A minibinder for a PepSY-like beta-lactamase inhibitor

A surface that mixes lysines with leucines and methionines poses a chemical problem: a binder has to cover nonpolar side chains without stranding the neighbouring charges away from water. This was the problem for a 64-residue minibinder directed at a PepSY-like beta-lactamase inhibitor from Flavobacteriaceae. All structures and binding outcomes here were computed, and none was checked by experiment.

Target sequence: MKNLVIGLFVLGLTSLGFSQNKKGEIKEVKLNDVVITNVNFSYLEKVQDRTTADFVQVLETEASRYNVMESPKFDGRNEPFKIVFRGSKGHIIATYDNNGKILKTKEQYKDIKLPKHLMKSVLSQYPNSGLLKVVYTVNYNDQKEVEKTYEIQIMNNNIKKNLKISSGEKLNKAVTLNIDN

Starting binder sequence: MSGFIWLFFPGPVSEEEATARAEKMIKDLGLNMKIESVEIYEDLDEDDDEEDYWFRFKLVEIEQ

Predicted complex (target, then binder):
């Protein structure tokens, strides 16, 4: 007997206020404990999984919930517009249509936890390594496959090594490693 | 100037042992930096069937 549980957890937002300023301003985003209905579930499904670092998940979720009707840039016209979500470890540049759908994002994060399965793969090839640098990049487009890339620098046997791990909708490889010279 | 070191352990390790390893890496790389702080993260599933530990060491440059 198999119990197939398909749950849609819906939280409605009674009030979610955002103020966006361009060019390097750090914006604190407030999240309410109300029911959330999210037109951008398709964005979240493509950019997030269980291995996505907590900081990244929080910022991507904030972008998915952004109420474009309350943006200072919203004027009711049919032109896409950009909002920047910035936190201590990275940022998202999101392009929205006037209905609040994310058309594309460009995301970059530094100093985040590498997914455990990727780190284990690194350690199998380079035992006893430590991470010196982590850069995570996401390029999302609603009409294309998402591109996800980890660029890391490790120390292994007193030697720095630069590795690149690329992924996307074709993510059947756990790790693709590239050593820069 | 600042930086970090992440160490991953597939089981419990003392903060002292992890710190000593990070300090050895700093020395071996010839970095003029010291550890300013350490953060410890458990990498657990909801079922608690894996206990892996991350240490994040924040580094700051030593001014002469």
């Amino acid at each position: 007997m198999k119990n197939l549980v398909i749950g849609l957890f819906v939280l409605g937002l009674t009030s979610l206020g955002f103020s966006q300023n361009k060019k390097g301003e750090i914006k604190e985003v407030k999240l309410n404990d109300v029911v959330i209905t999210n037109v951008n579930f398709s964005y979240l499904e493509k950019v997030q999984d269980r291995t996505t670092a907590d900081f990244v998940q929080v910022l991507e979720t904030e972008a998915s919930r952004y109420n474009v009707m309350e943006s200072p840039k919203f004027d009711g016209r049919n032109e896409p517009f950009k909002i920047v979500f910035r936190g201590s470890k990275g940022h998202i540049i999101a392009t929205y249509d006037n209905n609040g759908k994310i058309l594309k994002t460009k995301e970059q994060y530094k100093d985040i936890k590498l997914p455990k399965h990727l780190m284990k793969s690194v350690l199998s090839q380079y035992p006893n390594s430590g991470l010196l640098k982590v850069v995570y990049t996401v390029n999302y487009n609603d009409q294309k496959e998402v591109e996800k890339t980890y660029e890391i620098q490790i120390m292994n046997n007193n030697i720095k090594k630069n590795l690149k791990i690329s992924s996307g909708e074709k993510l059947n490889k756990a790790v693709t490693l590239n050593i820069d010279n | 100037m600042s930086g970090f070191i992440w160490l991953f352990f597939p089981g419990p390790v003392s903060e002292e042992e992890a710190t000593a390893r990070a300090e050895k890496m700093i020395k071996d790389l010839g970095l003029n930096m010291k550890i300013e702080s350490v953060e410890i993260y458990e990498d657990l599933d909801e079922d608690d069937d894996e206990e892996d530990y991350w240490f994040r060491f924040k580094l700051v440059e030593i001014e002469q």

Each round made swaps in the parent sequence, meaning the best binder up to that point.

In the p.Phe8Glu + p.Trp54Glu variant of round 1, predicted recognition of the target was far poorer than in the parent sequence. Binder Phe8 had rested against target Lys116, Met119, Lys120 and Leu123, and binder Trp54 against target Lys113, Leu114, Met119 and Leu131. The variant could not be placed reliably. Despite the nearby lysines, carboxylates probably made poor substitutes for rings covering nonpolar surface, though neither swap was isolated.

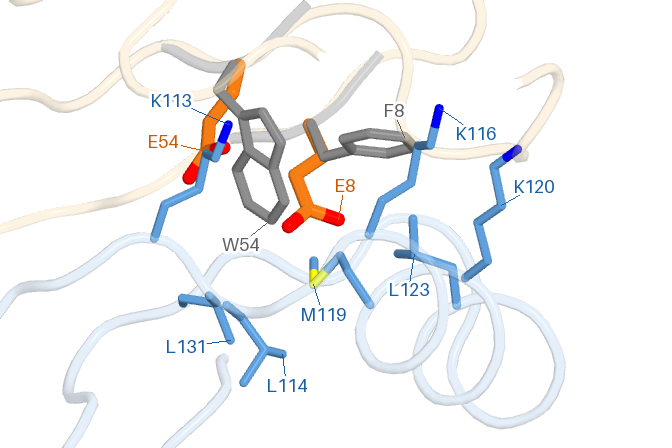
The p.Phe8Glu + p.Trp54Glu variant laid onto the parent's pose, with old side chains gray, new ones orange and target residues, including Leu114, Met119 and Leu123, blue. Each close-up shows one of several predicted models, with close polar atoms joined by dashes; the discussion ignores those that don't recur across predictions.

With p.Met1Gly + p.Gly3Arg in round 2, the parent sequence was outperformed as a predicted binder. Neither position 1, in the terminal loop, nor position 3, in the first strand, held a steady contact with the target before or after, so the contacts did not explain the gain. Both swaps were carried forward.

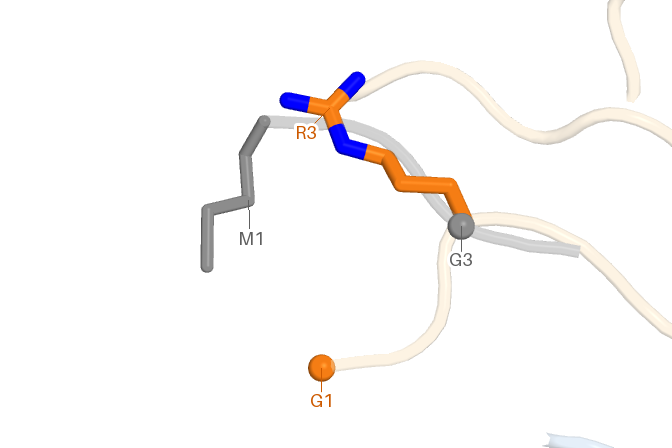
The p.Met1Gly + p.Gly3Arg swaps, with no target residue near enough to draw.

Round 3 tested p.Phe4Leu + p.Phe8Ala, which came out far behind the parent sequence in the prediction. On the binder's first strand, Phe4 had lain against target Asp111 and Phe8 against the target helix spanning Lys116 to Leu123. No dependable pose emerged afterwards. Alanine's short reach was a plausible cause, but its effect could not be separated from that of the leucine.

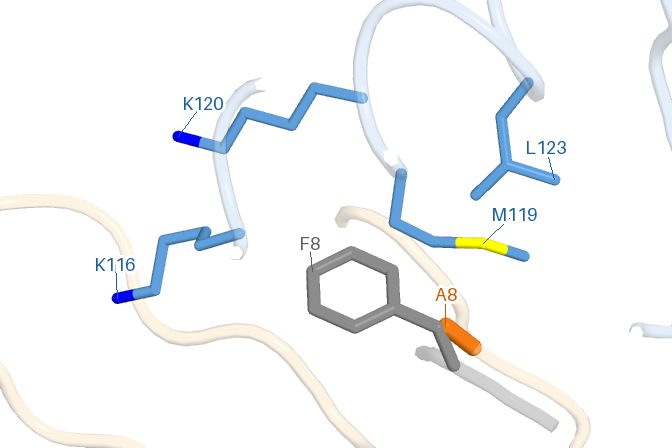
The p.Phe8Ala swap beside target Lys116, Met119, Lys120 and Leu123.

In round 4, p.Phe8Leu + p.Asp43Leu was predicted to weaken binding greatly. Besides taking the ring off the target helix, it removed binder Asp43, a second-strand residue that had formed a salt bridge with target Lys113 and a backbone hydrogen bond with Lys116. The variant's placement was uncertain. Keeping position 8 nonpolar was evidently not enough when that acid was also lost.

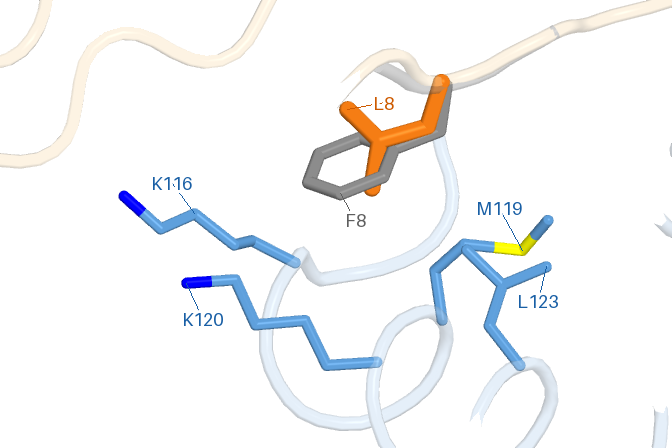
The p.Phe8Leu swap laid onto the parent's pose, with target Lys116, Met119, Lys120 and Leu123.

In the p.Leu29Tyr + p.Asp52Asn variant of round 5, modelled recognition was poorer than in the parent sequence. Leu29, on the binder's helix, had touched target Leu132, Met155 and Lys160, and tyrosine lost the contact with Leu132. On the binder's third strand, Asn52 offered a hydrogen bond to target Lys116 where aspartate had made salt bridges to Lys116 and Lys120. Either the altered fit or the missing charge could have been responsible.

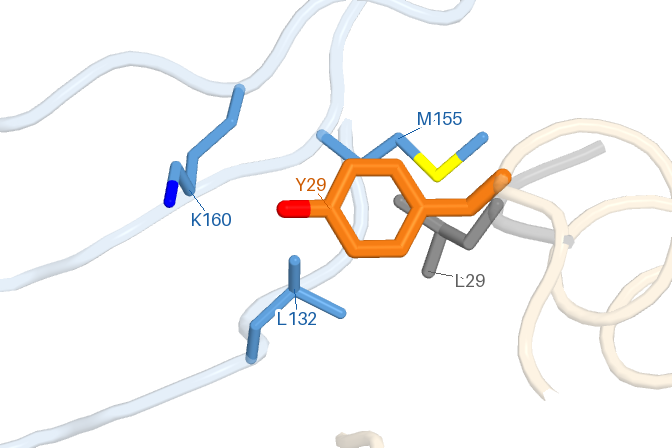
The p.Leu29Tyr swap with target Leu132, Met155 and Lys160.

Against p.Trp6Tyr + p.Asp43Tyr in round 6, the parent sequence remained by far the better predicted binder. Binder Trp6 had hydrogen-bonded to target Asp111, nestled against Ile112, Lys113 and Leu131, and paired its backbone with that of Leu131. The variant had no trustworthy pose. Tyrosine may have filled the indole's place badly, but the salt bridge from binder Asp43 was removed too, leaving the cause unresolved.

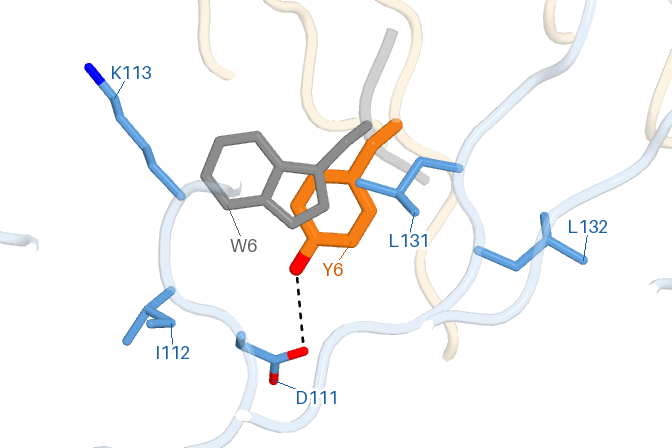
The p.Trp6Tyr swap among target Asp111, Ile112, Lys113, Leu131 and Leu132.

Round 7 tested p.Phe4Ser, which was computed to be about level with the parent sequence. The binder's ring had leaned on target Asp111, and serine made a hydrogen bond to that residue instead. A small hydroxyl apparently suited this acidic neighbour about as well as a bulky ring did. The parent kept Phe4.

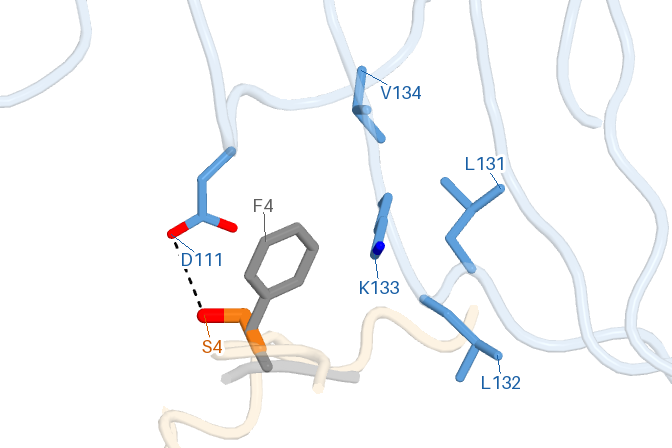
The p.Phe4Ser swap near target Asp111, Leu132 and Lys133.

In round 8, p.Leu44Tyr was predicted to strengthen binding. Both leucine and tyrosine at this second-strand position only grazed target Lys116. The gain belonged to this single swap, although the contacts offered no reason for it, and Tyr44 joined the parent sequence.

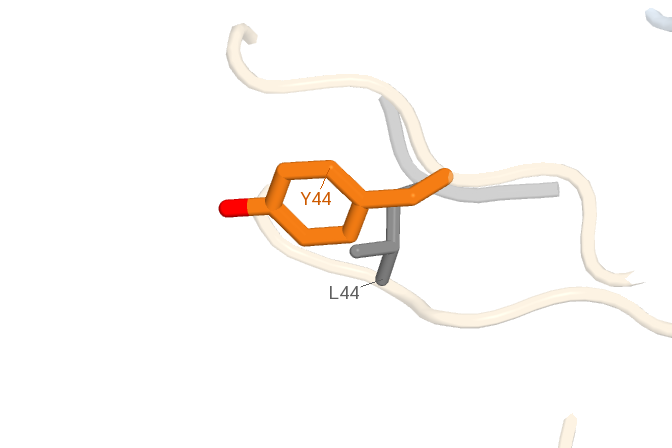
The p.Leu44Tyr swap, with no target residue within drawing distance.

In the p.Tyr41Asp + p.Tyr44Phe variant of round 9, predicted recognition was poorer than in the parent sequence. Binder position 41, previously without a lasting contact, gained a salt bridge to target Lys113, while Phe44 still only brushed Lys116. Binder Asp45 also gained a bridge to Lys116, and binder Asp43 stopped packing against that lysine. The added charge pairs apparently did not make up for whatever the tyrosines or the lost packing had supplied.

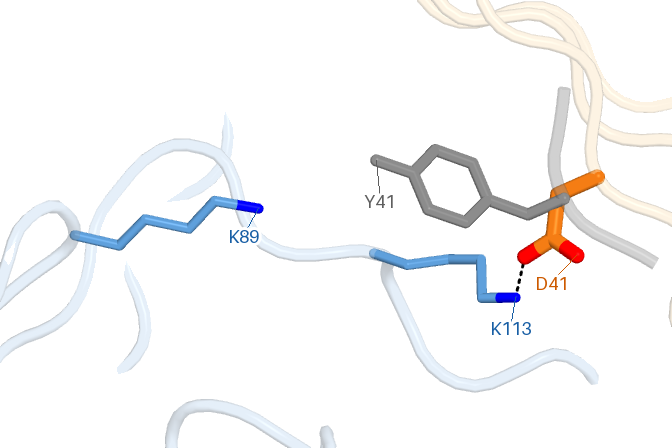
The p.Tyr41Asp swap with target Lys89 and Lys113.

With p.Phe4Ser + p.Phe9Tyr in round 10, the parent sequence was surpassed in modelled binding, and both swaps were kept. Binder Ser4 again hydrogen-bonded to target Asp111, while position 9, on the same strand, had no steady partner in either form. Packing was lost between binder Ile5 and target Leu132, and between binder Arg21 and target Asn128. Since serine alone had been neutral in an earlier parent, Tyr9 or the combination may have helped, in a way the contacts did not reveal.

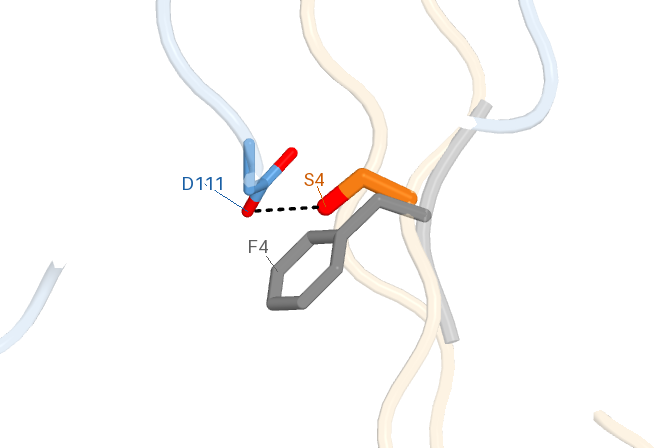
The p.Phe4Ser swap beside target Asp111.

Round 11 tested p.Phe8Gly + p.Arg56Lys, which fell far behind the parent sequence in predicted binding. Binder Lys56, on the third strand, preserved arginine's salt bridge to target Asp111 and its closeness to the like-charged Lys89. Binder Gly8, however, scarcely reached target Met119 and Leu123. Binder Trp54 also lost target Leu114 and Leu131, and binder Asp52 lost its bridge to Lys120. This suggested that the Phe8 ring helped seat its neighbours, though a cost from Lys56 could not be excluded.

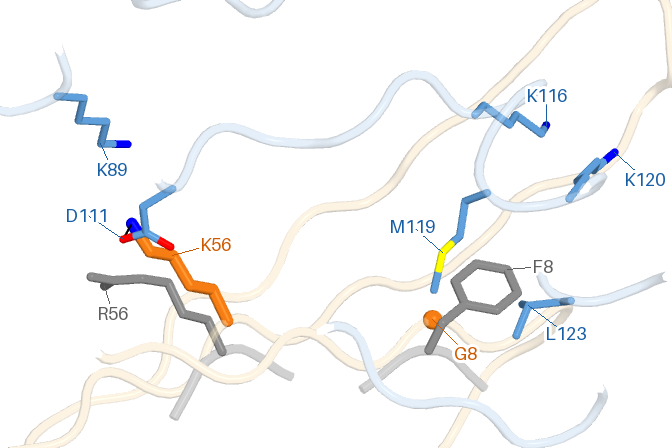
The p.Phe8Gly + p.Arg56Lys swaps with target Lys89, Asp111, Lys116, Met119, Lys120 and Leu123.

In round 12, p.Phe8Asn was predicted to weaken binding. Asparagine still met target Met119 and Leu123 but no longer lay against Lys116 or Lys120, and binder Asp52 again lost its bridge to Lys120. This swap isolated the value of Phe8, whose broad ring probably covered both the nonpolar residues and the hydrocarbon stems of the lysines better than a small amide could.

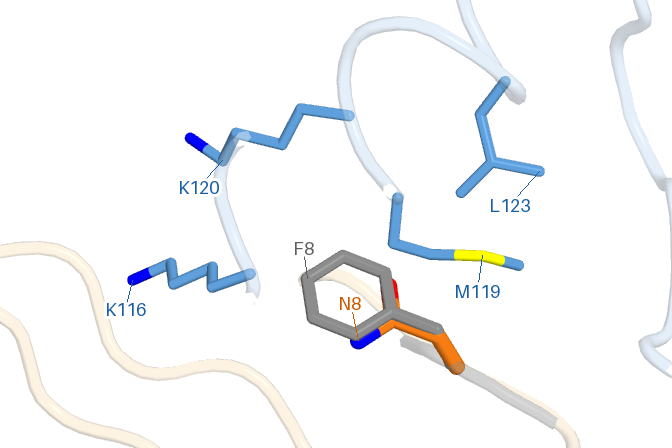
The p.Phe8Asn swap facing target Lys116, Met119, Lys120 and Leu123.

In the p.Asp47Glu variant of round 13, computed recognition was about equal to that of the parent sequence. Aspartate in this binder loop had no stable contact, whereas the longer glutamate reached target Arg50 and formed a salt bridge. A charge pair between loops may have repaid little more than its cost in hydration and mobility. The swap was not kept.

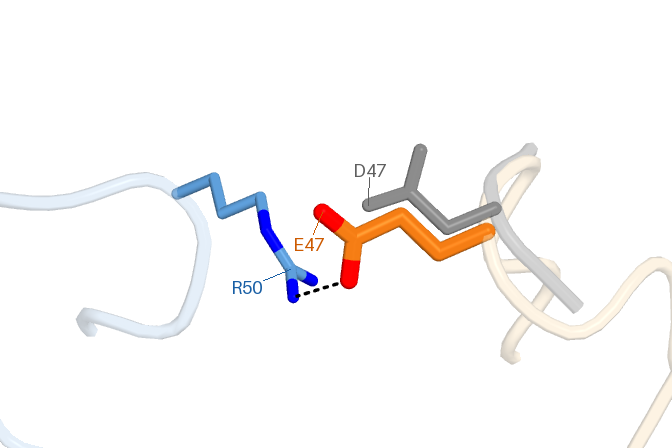
The p.Asp47Glu swap with target Arg50.

With p.Asp43Glu + p.Tyr53Met in round 14, the parent sequence was roughly matched as a predicted binder. Binder Glu43 retained the bridge to target Lys113 but gave up the contacts with Lys116, and position 53, in the third strand, made no steady contact either way. Binder Asp45 gained a bridge to target Lys120 as binder Asp48 lost one to Lys116, so the acids seemed able to stand in for one another. Neither swap was adopted.

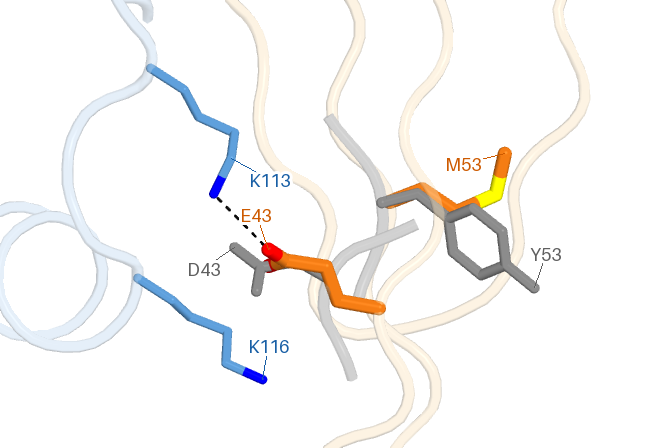
The p.Asp43Glu + p.Tyr53Met swaps with target Lys113 and Lys116.

Round 15 tested p.Asp45Ser, which came out about level with the parent sequence in the prediction. Both side chains at this second-strand position only skimmed target Arg50 and Lys116, and binder Asp47 picked up a contact with Arg50. This peripheral charge appeared dispensable, and the parent stayed unchanged.

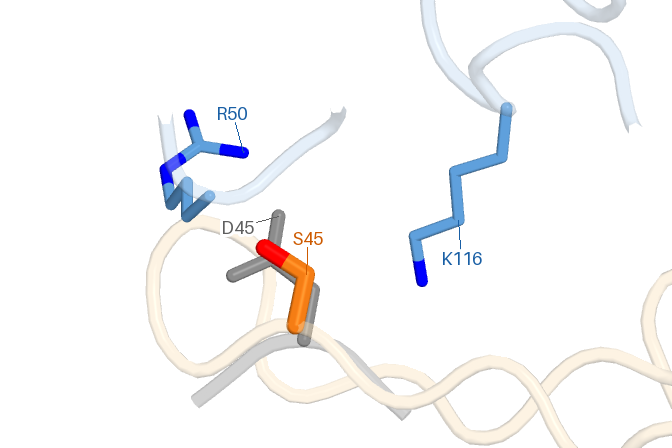
The p.Asp45Ser swap near target Arg50 and Lys116.

The best design overall came from round 10 and carried p.Met1Gly + p.Gly3Arg + p.Phe4Ser + p.Phe9Tyr + p.Leu44Tyr. It was predicted to bind far better than the starting design, with a confidently modelled interface.

Final binder sequence: GSRSIWLFYPGPVSEEEATARAEKMIKDLGLNMKIESVEIYEDYDEDDDEEDYWFRFKLVEIEQ

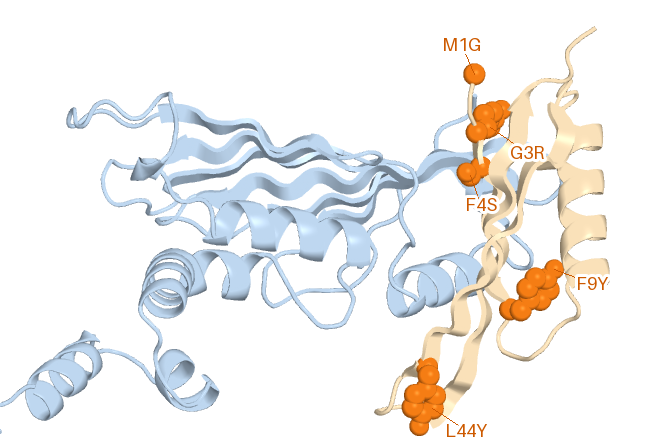
The whole final complex, with the target pale blue, the binder pale orange and side chains that differ from the start shown as orange spheres.

The predictions favored a binder with an aromatic centre: Phe8 against the target helix around Met119 and Leu123, and Trp6 and Trp54 against target Lys113 and Leu131. Of these, only Phe8 was tested alone. Beside them, binder Met25 and Leu29 gave nonpolar cover to target Met155. Complementary charges surrounded this centre, with an acid at binder position 43 for target Lys113, binder Asp48, Glu50 and Asp52 for the Lys116 and Lys120 patch, and binder Arg56 for target Asp111. A small polar residue sufficed at binder position 4.

The predictions also favored binder Tyr44 and, less certainly, Tyr9 and the Gly1 and Arg3 pair, all with little direct contact. They disfavored replacing Phe8 with a smaller or polar residue, as well as the paired swaps that removed either tryptophan or neutralized Asp43 or Asp52. Variants with extra salt bridges at the rim brought no predicted gain, so such bridges gave no reason to sacrifice aromatic packing.